# Tuning a nanobody against a PaaX-like repressor domain

The target was a protein from Enterobacterales containing a PaaX-like transcriptional repressor C-terminal domain, and the sequence used may cover only one domain. The site was a mostly helical surface mixing hydrophobic and charged side chains.

Target: MEECWHLTEQNEMYEAFIALFRPLLPLLRDCDPSELTPDRCFQIQLLLIHFYRRVVLKDPLLPEELLPAHWAGQTARQLCINIYQRVSPGALAFVSER

Starting nanobody: QVQLQESGGGLVQAGGSLRLSCAASGSDSIFNFMDWDRQAPGKQRELVATIGSYGTTTYADSVKGRFTISRDNAKNTVYLQMNSLKPEDTAVYYCNAFRFTGDTDYEDYWGQGTQVTVSS

Predicted starting complex, target first:
Amino acid sequence: MEECWHLTEQNEMYEAFIALFRPLLPLLRDCDPSELTPDRCFQIQLLLIHFYRRVVLKDPLLPEELLPAHWAGQTARQLCINIYQRVSPGALAFVSER
Amino acid sequence: QVQLQESGGGLVQAGGSLRLSCAASGSDSIFNFMDWDRQAPGKQRELVATIGSYGTTTYADSVKGRFTISRDNAKNTVYLQMNSLKPEDTAVYYCNAFRFTGDTDYEDYWGQGTQVTVSS
Repeated sequence: MEECWHLTEQNEMYEAFIALFRPLLPLLRDCDPSELTPDRCFQIQLLLIHFYRRVVLKDPLLPEELLPAHWAGQTARQLCINIYQRVSPGALAFVSER
Repeated sequence: QVQLQESGGGLVQAGGSLRLSCAASGSDSIFNFMDWDRQAPGKQRELVATIGSYGTTTYADSVKGRFTISRDNAKNTVYLQMNSLKPEDTAVYYCNAFRFTGDTDYEDYWGQGTQVTVSS
């Protein structure tokens, strides 16, 4: 019983992460490259990692066979990696120059 | 090659209902997100509704409580049930399908659109 509530809460945390960050991905693709400055990349990376770690550190990381049918964790992971890969070069440049 | 085909648009009286469909063909993969966007004459395209492969839905404030998005993963099809239609809902409705293609890339696809016209 308590495990069911924990997985429900965990999944809701993944869903909240997705809702917060999914809108960013098309903006990163569609923005003028000059608008995606190293400073902005660094800020995005900090926020991304901060929120993702808070969700992931509470995840029991059960095998797929034991997860609820509507588990958002895989989608949240894919979203995080996609945003990270788009901003991490600029974030590194910002840190390296400052 | 993935192709999206919208259908179900048309002319309807205010207060009426329509159901839009968007079928994806050309690939057997499930999409991470399927969306409906719309664009009215002289206005910018806006997101109307989103449904994720994990079942969560999101709606624009202007359509909450009137529109319902759903999907059939076996058919790679997304639906938009539009109730209590208003003249302000008049627009071309576009289907979008989005999937991750690896750790660092994604693809998205757009349909050609279907016209919805709501008469007063």

Each mutation's effect on binding was judged by computer modelling, so structures and outcomes alike were predicted rather than measured. Numbering is sequential along each chain and follows no antibody scheme. Each variant was built on and compared with the working design, meaning the best so far.

## Variant 1

Binder aspartate 105, in CDR3, was mutated to threonine. It had made a backbone hydrogen bond with target Asn82. The mutation was predicted to be deleterious and was dropped. The variant could not be placed reliably on the target, leaving the cause unclear.

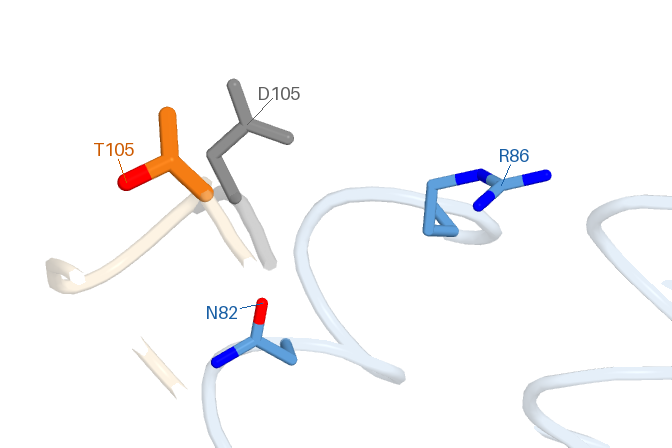
Aspartate 105 to threonine, with the old side chain in gray, the new one in orange, and target Asn82 and Arg86 in blue. Here and below, any dashes link polar atoms that lie close in one sampled model; the text follows the consensus of the predictions, so the two can differ.

## Variant 2

In CDR2, serine 53, which only grazed target Thr75, was changed to leucine. The prediction was deleterious, so serine stayed. No dependable model of the complex emerged, and so faint an original contact offered little explanation.

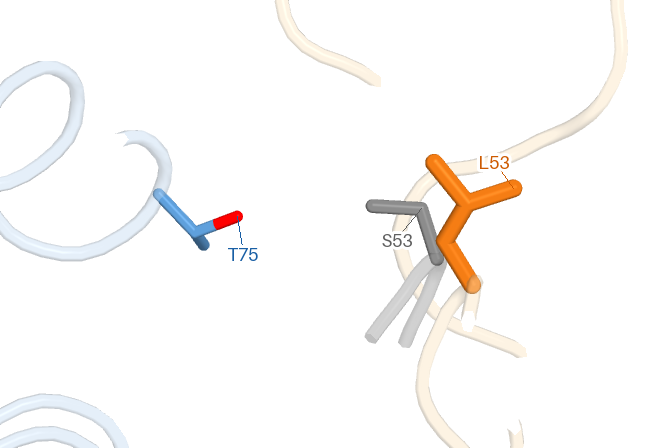
Serine 53 to leucine, beside target Thr75.

## Variant 3

This variant combined tyrosine 54 to arginine, asparagine 96 to serine, phenylalanine 100 to glycine and threonine 104 to alanine. In CDR2, Tyr54 had rested against target Glu15, Ile18, His70, Ala72 and Thr75, with a backbone hydrogen bond to His70. In CDR3, Asn96 had brushed target Arg22, Phe100 had covered Gln78, Leu79 and Asn82, and Thr104 had touched Gln85.

The set was predicted to be strongly deleterious and was discarded, with no reliable pose. Removing two well-packed aromatic rings was a plausible cause, though no mutation was isolated.

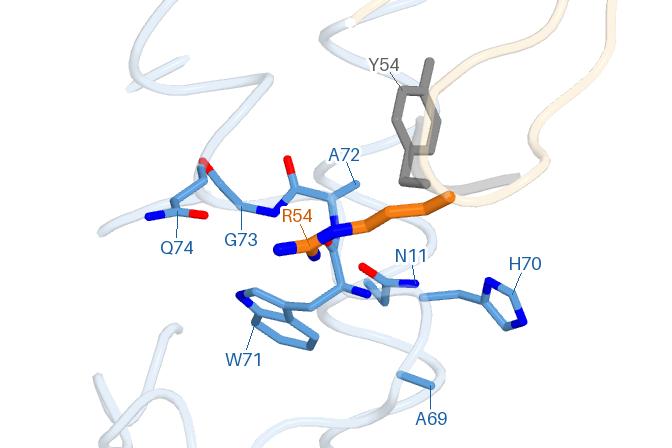
Tyrosine 54 to arginine, overlaid on the earlier pose near target His70, Trp71 and Ala72.

## Variant 4

The mutations were aspartate 35 to arginine, threonine 56 to valine, phenylalanine 100 to isoleucine and tyrosine 106 to asparagine. Asp35 in CDR1 had formed a salt bridge with target Arg22, and Thr56 in CDR2 a hydrogen bond with Glu15. Phe100 had lain against the target's Leu79 patch, while Tyr106 had contacted Leu25, Arg29 and Arg86, hydrogen bonding to Arg29.

Predicted to be strongly deleterious, the variant was rejected. Its binding geometry was uncertain, but turning a salt bridge into two facing arginines may have contributed.

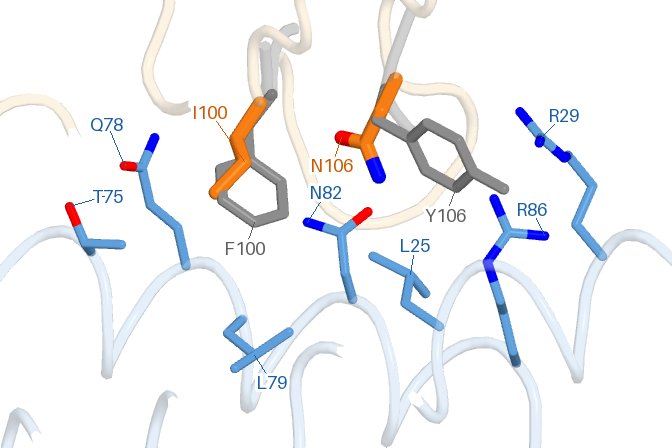
Phenylalanine 100 to isoleucine and tyrosine 106 to asparagine, overlaid on the earlier pose with target Leu25, Arg29 and Leu79.

## Variant 5

Here asparagine 32 went to aspartate, tyrosine 54 to valine, threonine 104 to serine and aspartate 108 to glutamate. Asn32 in CDR1 had skimmed target Thr75 and Gln78, Tyr54 had spanned the surface around Ile18 and His70, Thr104 had touched Gln85, and Asp108 in CDR3 had formed a salt bridge with Arg29.

The combination was predicted to be neutral and was not adopted. The nanobody shifted: Asp32 brushed target Glu15, Val54 and Ser53 made backbone hydrogen bonds with it, and Ser104 made one with Asn82. Binder Phe33 traded Thr75 for Glu15 and Ala19, Phe100 lost Gln78 and Asn82, and Glu108 found no lasting partner. Gains and losses apparently cancelled.

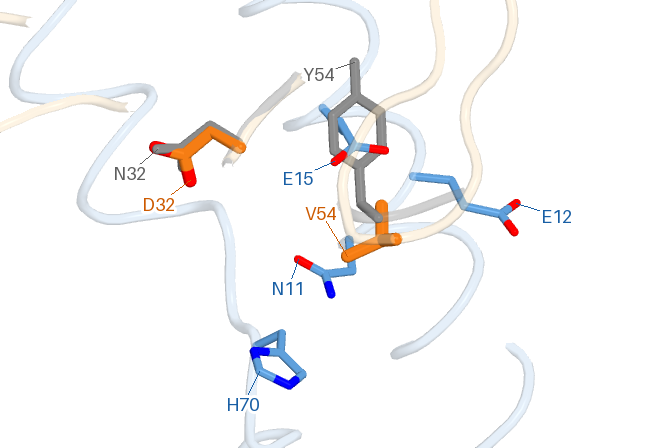
Tyrosine 54 to valine and asparagine 32 to aspartate near target Glu15 and His70, with the old binder overlaid on the new pose.

## Variant 6

Aspartate 105, with its backbone hydrogen bond to target Asn82, was mutated to glutamine. A strongly deleterious prediction ruled it out. There was no trustworthy pose, but glutamine, like threonine, removed a negative charge near target Arg86, which may have mattered in this background.

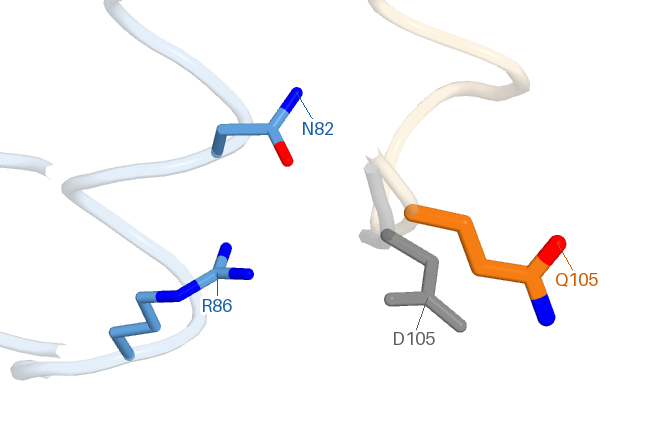
Aspartate 105 to glutamine, with target Asn82 and Arg86.

## Variant 7

Glycine 52, a CDR2 residue without persistent target contact, was changed to alanine. This was predicted to be beneficial, and the variant became the working design. Alanine made no persistent contact either. Its methyl group may have helped by restricting the loop's flexibility.

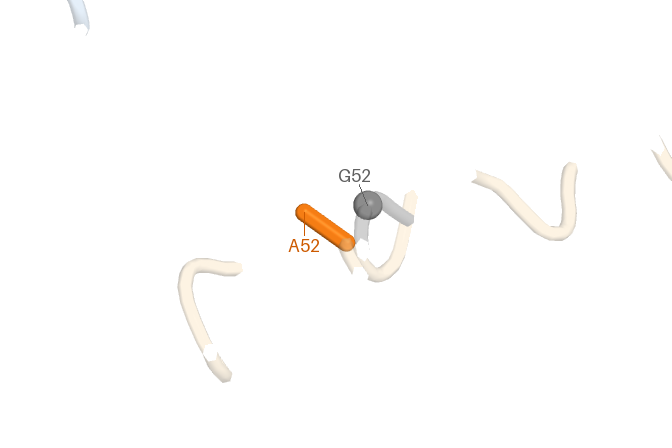
Glycine 52 to alanine, with no target residue close enough to draw.

## Variant 8

Aspartate 105 to threonine was tried on the Ala52 background, where Asp105 had a salt bridge with target Arg86 as well as its backbone bond to Asn82. The predicted effect was strongly deleterious, and aspartate was retained. Thr105 preserved the backbone bond, but the salt bridge vanished and binder Tyr106 lost its packing against Arg86. Losing both links to that arginine probably hurt.

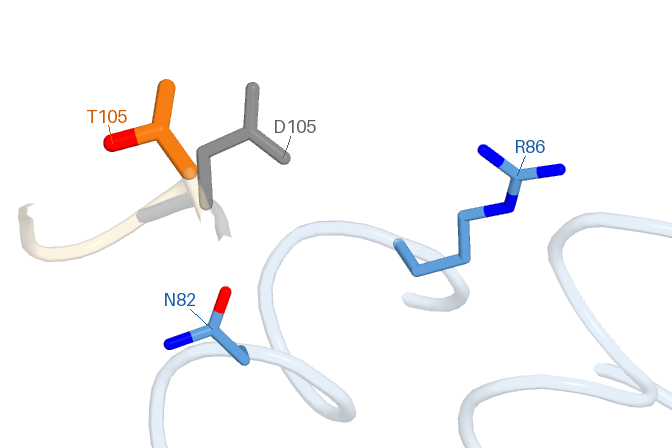
Aspartate 105 to threonine, beside target Asn82 and Arg86.

## Variant 9

Serine 53 to leucine was paired with aspartate 105 to threonine. Ser53 had lightly touched target Thr75, and Asp105 had engaged Asn82 and Arg86. The pair was predicted to be strongly deleterious and was dropped. No convincing complex was modelled, though the result was consistent with each mutation's earlier showing alone.

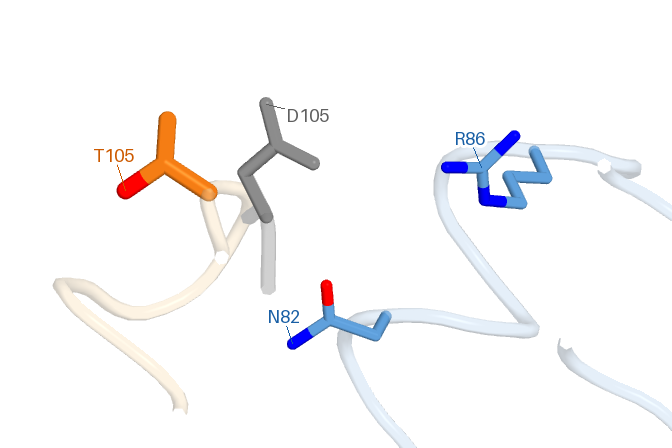
Aspartate 105 to threonine, shown with target Asn82 and Arg86.

## Variant 10

This variant carried threonine 57 to alanine, threonine 101 to valine, aspartate 105 to threonine and tyrosine 106 to phenylalanine. Thr57 in CDR2 and Thr101 in CDR3 had no stable target partners. Asp105 had engaged target Asn82 and Arg86, and Tyr106 had leaned on Leu25, Arg29 and Arg86, hydrogen bonding to Arg29.

Together they were predicted to be beneficial, and all four entered the working design. Ala57 and Val101 made no lasting contacts, Thr105 kept the backbone bond, and Phe106 kept the ring's packing without the hydrogen bond. Unlike in variant 8, that ring stayed against Arg86, perhaps making the salt bridge dispensable. The contacts did not explain the net gain.

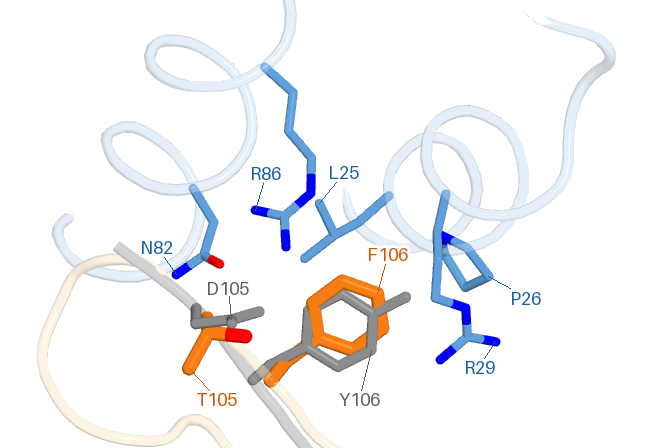
Tyrosine 106 to phenylalanine and aspartate 105 to threonine, with target Leu25, Arg29, Asn82 and Arg86.

## Variant 11

Phenylalanine 33 was mutated to valine, aspartate 35 to leucine, threonine 104 to tryptophan and phenylalanine 106 to tyrosine. Phe33 in CDR1 had nestled against target Ile18, Arg22 and Thr75, and Asp35 had paired with Arg22. Thr104 had touched Gln85 and made a backbone hydrogen bond with Arg86, while Phe106 had covered Leu25, Arg29 and Arg86.

The outcome was predicted to be strongly deleterious, and nothing was kept. With no reliable pose, one possible explanation was that target Arg22 lost both its aromatic neighbour and its countercharge.

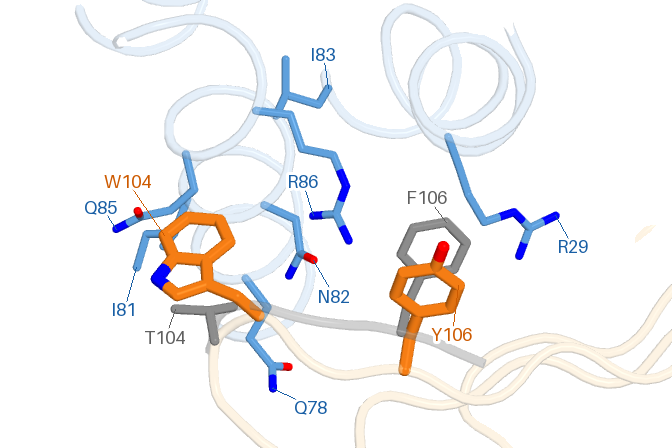
Threonine 104 to tryptophan and phenylalanine 106 to tyrosine, overlaid on the earlier pose near target Arg29, Gln85 and Arg86.

## Variant 12

The mutations were serine 29 to lysine, asparagine 32 to aspartate, tyrosine 54 to arginine and threonine 105 to proline. Ser29 in CDR1 had no regular contact, and Asn32 had grazed target Thr75 and Gln78. Tyr54 had packed around Ile18 and His70, and Thr105 had supplied the backbone bond to Asn82.

This set was predicted to be strongly deleterious and was abandoned. The pose was unresolved. Proline lacks an amide hydrogen and constrains the backbone, so it may have disrupted the Asn82 bond, but the other mutations could also have been responsible.

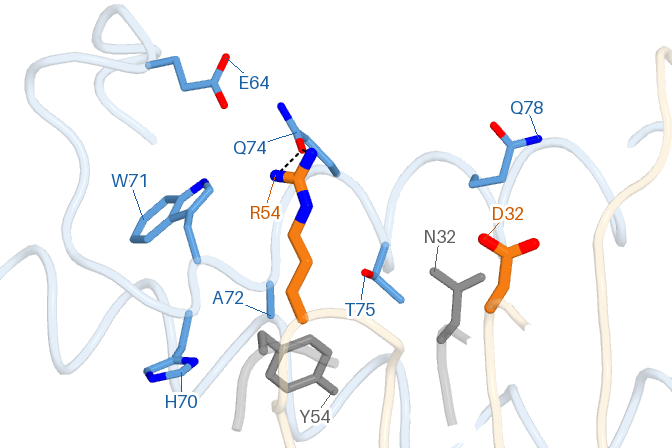
Tyrosine 54 to arginine and asparagine 32 to aspartate, with target His70, Thr75 and Gln78.

## Variant 13

In CDR3, glycine 102, which made a backbone hydrogen bond with target Gln78, was changed to glutamine. That alone was predicted to be strongly deleterious, so glycine stayed. Gln102 lost the bond and gained no stable contact. The loop probably needed a backbone shape that glycine adopts more easily.

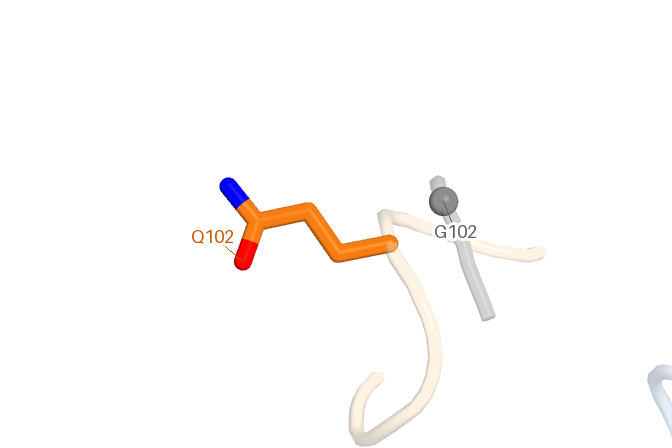
Glycine 102 to glutamine, with no target residue near enough to show.

## Variant 14

Threonine 56 was mutated to glutamate. The threonine had packed against target Glu15 and hydrogen bonded to it. The prediction was strongly deleterious, and the mutation was rejected. Glu56 still touched Glu15, but the hydrogen bond gave way to two neighbouring negative charges, making repulsion the likely cause.

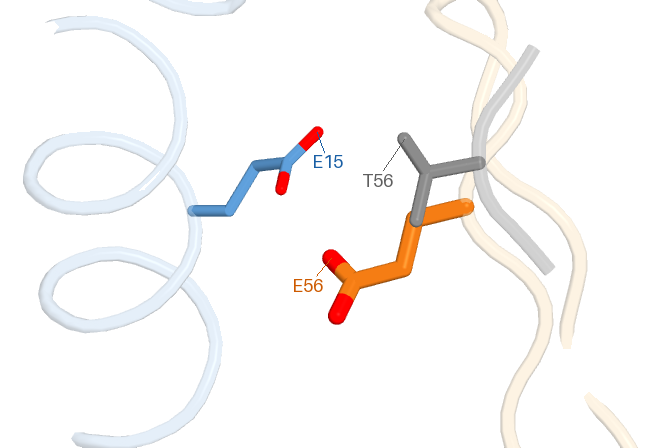
Threonine 56 to glutamate, beside target Glu15.

## Variant 15

Serine 53 to leucine was combined with phenylalanine 106 to tyrosine. Ser53 by now had no persistent contact, while Phe106 lay against target Leu25, Arg29 and Arg86. The pair was predicted to be beneficial, and both were carried forward.

Leu53 had no steady partner, and Tyr106 contacted Leu25 and Arg29 but not Arg86. Elsewhere, framework Leu47 met target Pro23, while in CDR2 Thr50 reached Arg22 and Thr58 hydrogen bonded to the backbone of Ala19. Binder Tyr54 released Glu15, Ile18 and Ala72. This redistribution may have explained the gain, though neither mutation could be credited alone. Given variants 2 and 9, Leu53 seemed to depend on its background.

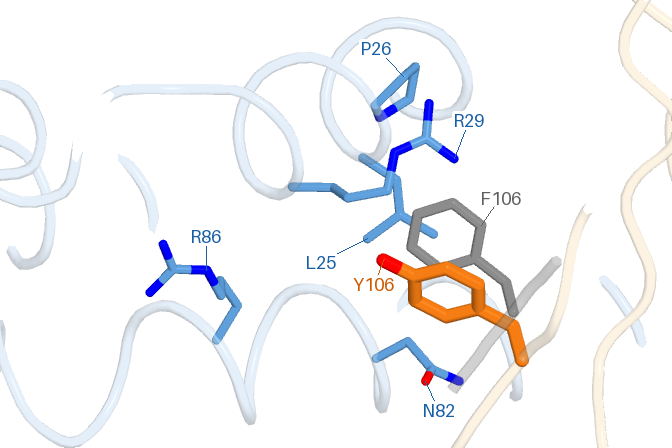
Phenylalanine 106 to tyrosine, with target Leu25, Arg29 and Arg86.

## Variant 16

Phenylalanine 33 went to aspartate and phenylalanine 100 to threonine. The first ring had contacted target Ile18, Arg22 and Thr75, and the second Gln78, Leu79 and Asn82. Predicted to be strongly deleterious, the pair was discarded. The complex could not be modelled confidently, but small polar side chains were presumably poor substitutes for broad hydrophobic rings.

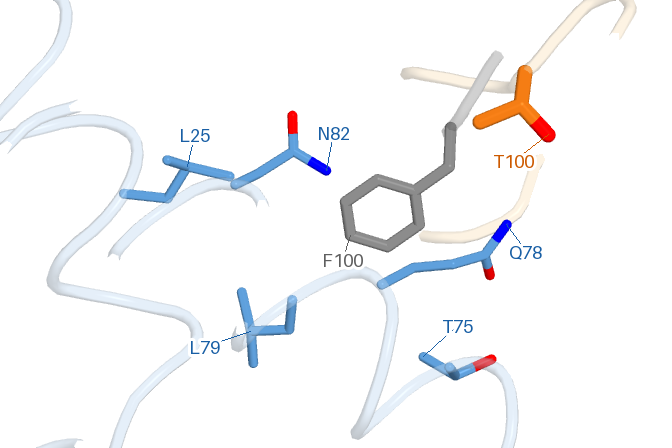
Phenylalanine 100 to threonine, overlaid on the earlier pose near target Gln78, Leu79 and Asn82.

## Variant 17

This variant brought together asparagine 32 to aspartate, phenylalanine 33 to lysine, tyrosine 54 to phenylalanine and threonine 58 to alanine. Asn32 had skimmed target Thr75 and Gln78, Phe33 had covered Ile18, Arg22 and Thr75, and Tyr54 had touched His70. Thr58 had bonded to the Ala19 backbone and rested on Pro23.

The combination was predicted to be strongly deleterious and was not kept. No clear pose emerged, although replacing a ring with a positive lysine beside target Arg22 was a reasonable suspect.

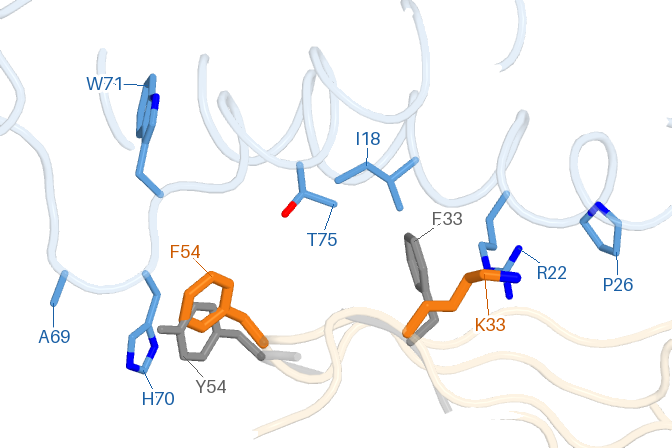
Tyrosine 54 to phenylalanine and phenylalanine 33 to lysine, overlaid on the earlier pose with target Ile18, Arg22 and His70.

## Variant 18

Aspartate 35 was changed to phenylalanine and phenylalanine 98 to asparagine. Asp35 had formed the salt bridge with target Arg22, and Phe98 in CDR3 had pressed against Arg22 and Leu25. The predicted effect was strongly deleterious, leaving the working design unchanged. The pose was uncertain, but removing both charge pairing and packing around Arg22 plausibly accounted for the result.

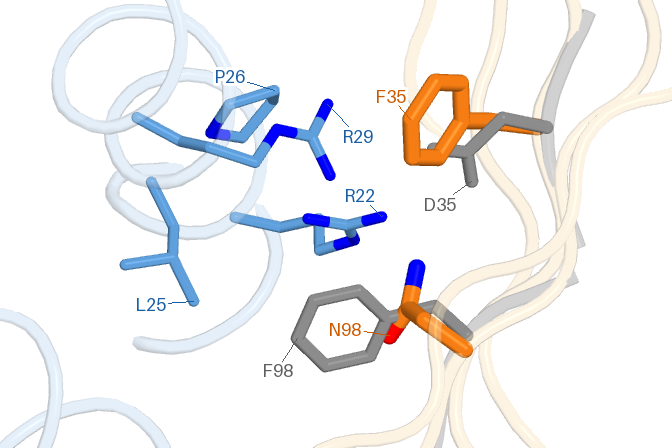
Phenylalanine 98 to asparagine and aspartate 35 to phenylalanine, overlaid on the earlier pose near target Arg22 and Leu25.

## The final design and what the predictions favored

Variant 15 was the overall best, with a confidently modelled interface and far better predicted binding than the start. It carried glycine 52 to alanine, serine 53 to leucine, threonine 57 to alanine, threonine 101 to valine and aspartate 105 to threonine. Position 106 had returned to tyrosine.

Final nanobody: QVQLQESGGGLVQAGGSLRLSCAASGSDSIFNFMDWDRQAPGKQRELVATIALYGTATYADSVKGRFTISRDNAKNTVYLQMNSLKPEDTAVYYCNAFRFVGDTTYEDYWGQGTQVTVSS

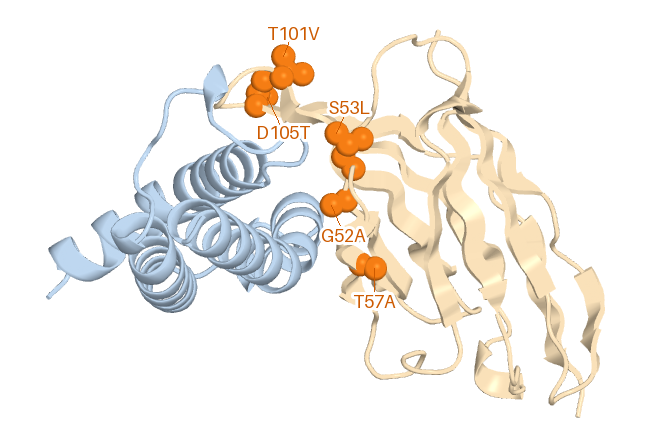
The final complex, with the target in pale blue, the binder in pale orange and side chains differing from the start as orange spheres.

The predictions favored surrounding target Arg22 with an acid at binder position 35 and aromatic rings at 33 and 98. They also favored Phe100 against the target's Leu79 patch and a phenylalanine or tyrosine at 106 against Leu25 and Arg29. This evidence came from combined mutations, so individual contributions remained uncertain.

Single mutations supported alanine over glycine at 52, glycine at 102, and an uncharged threonine at 56 facing target Glu15. Binder residues 102 to 105 followed the target helix through backbone hydrogen bonds to Gln78, Asn82 and Gln85, which suggested preserving that loop's shape. Binder Asp103 and Asp108 added salt bridges with Arg77 and Arg29.

The predictions argued against placing like charges beside target Glu15 or Arg22, stripping the central aromatic rings, or putting glutamine or possibly proline at 105. Leu53 and Thr105 were favored only in particular combinations, and each was predicted to be deleterious when introduced alone.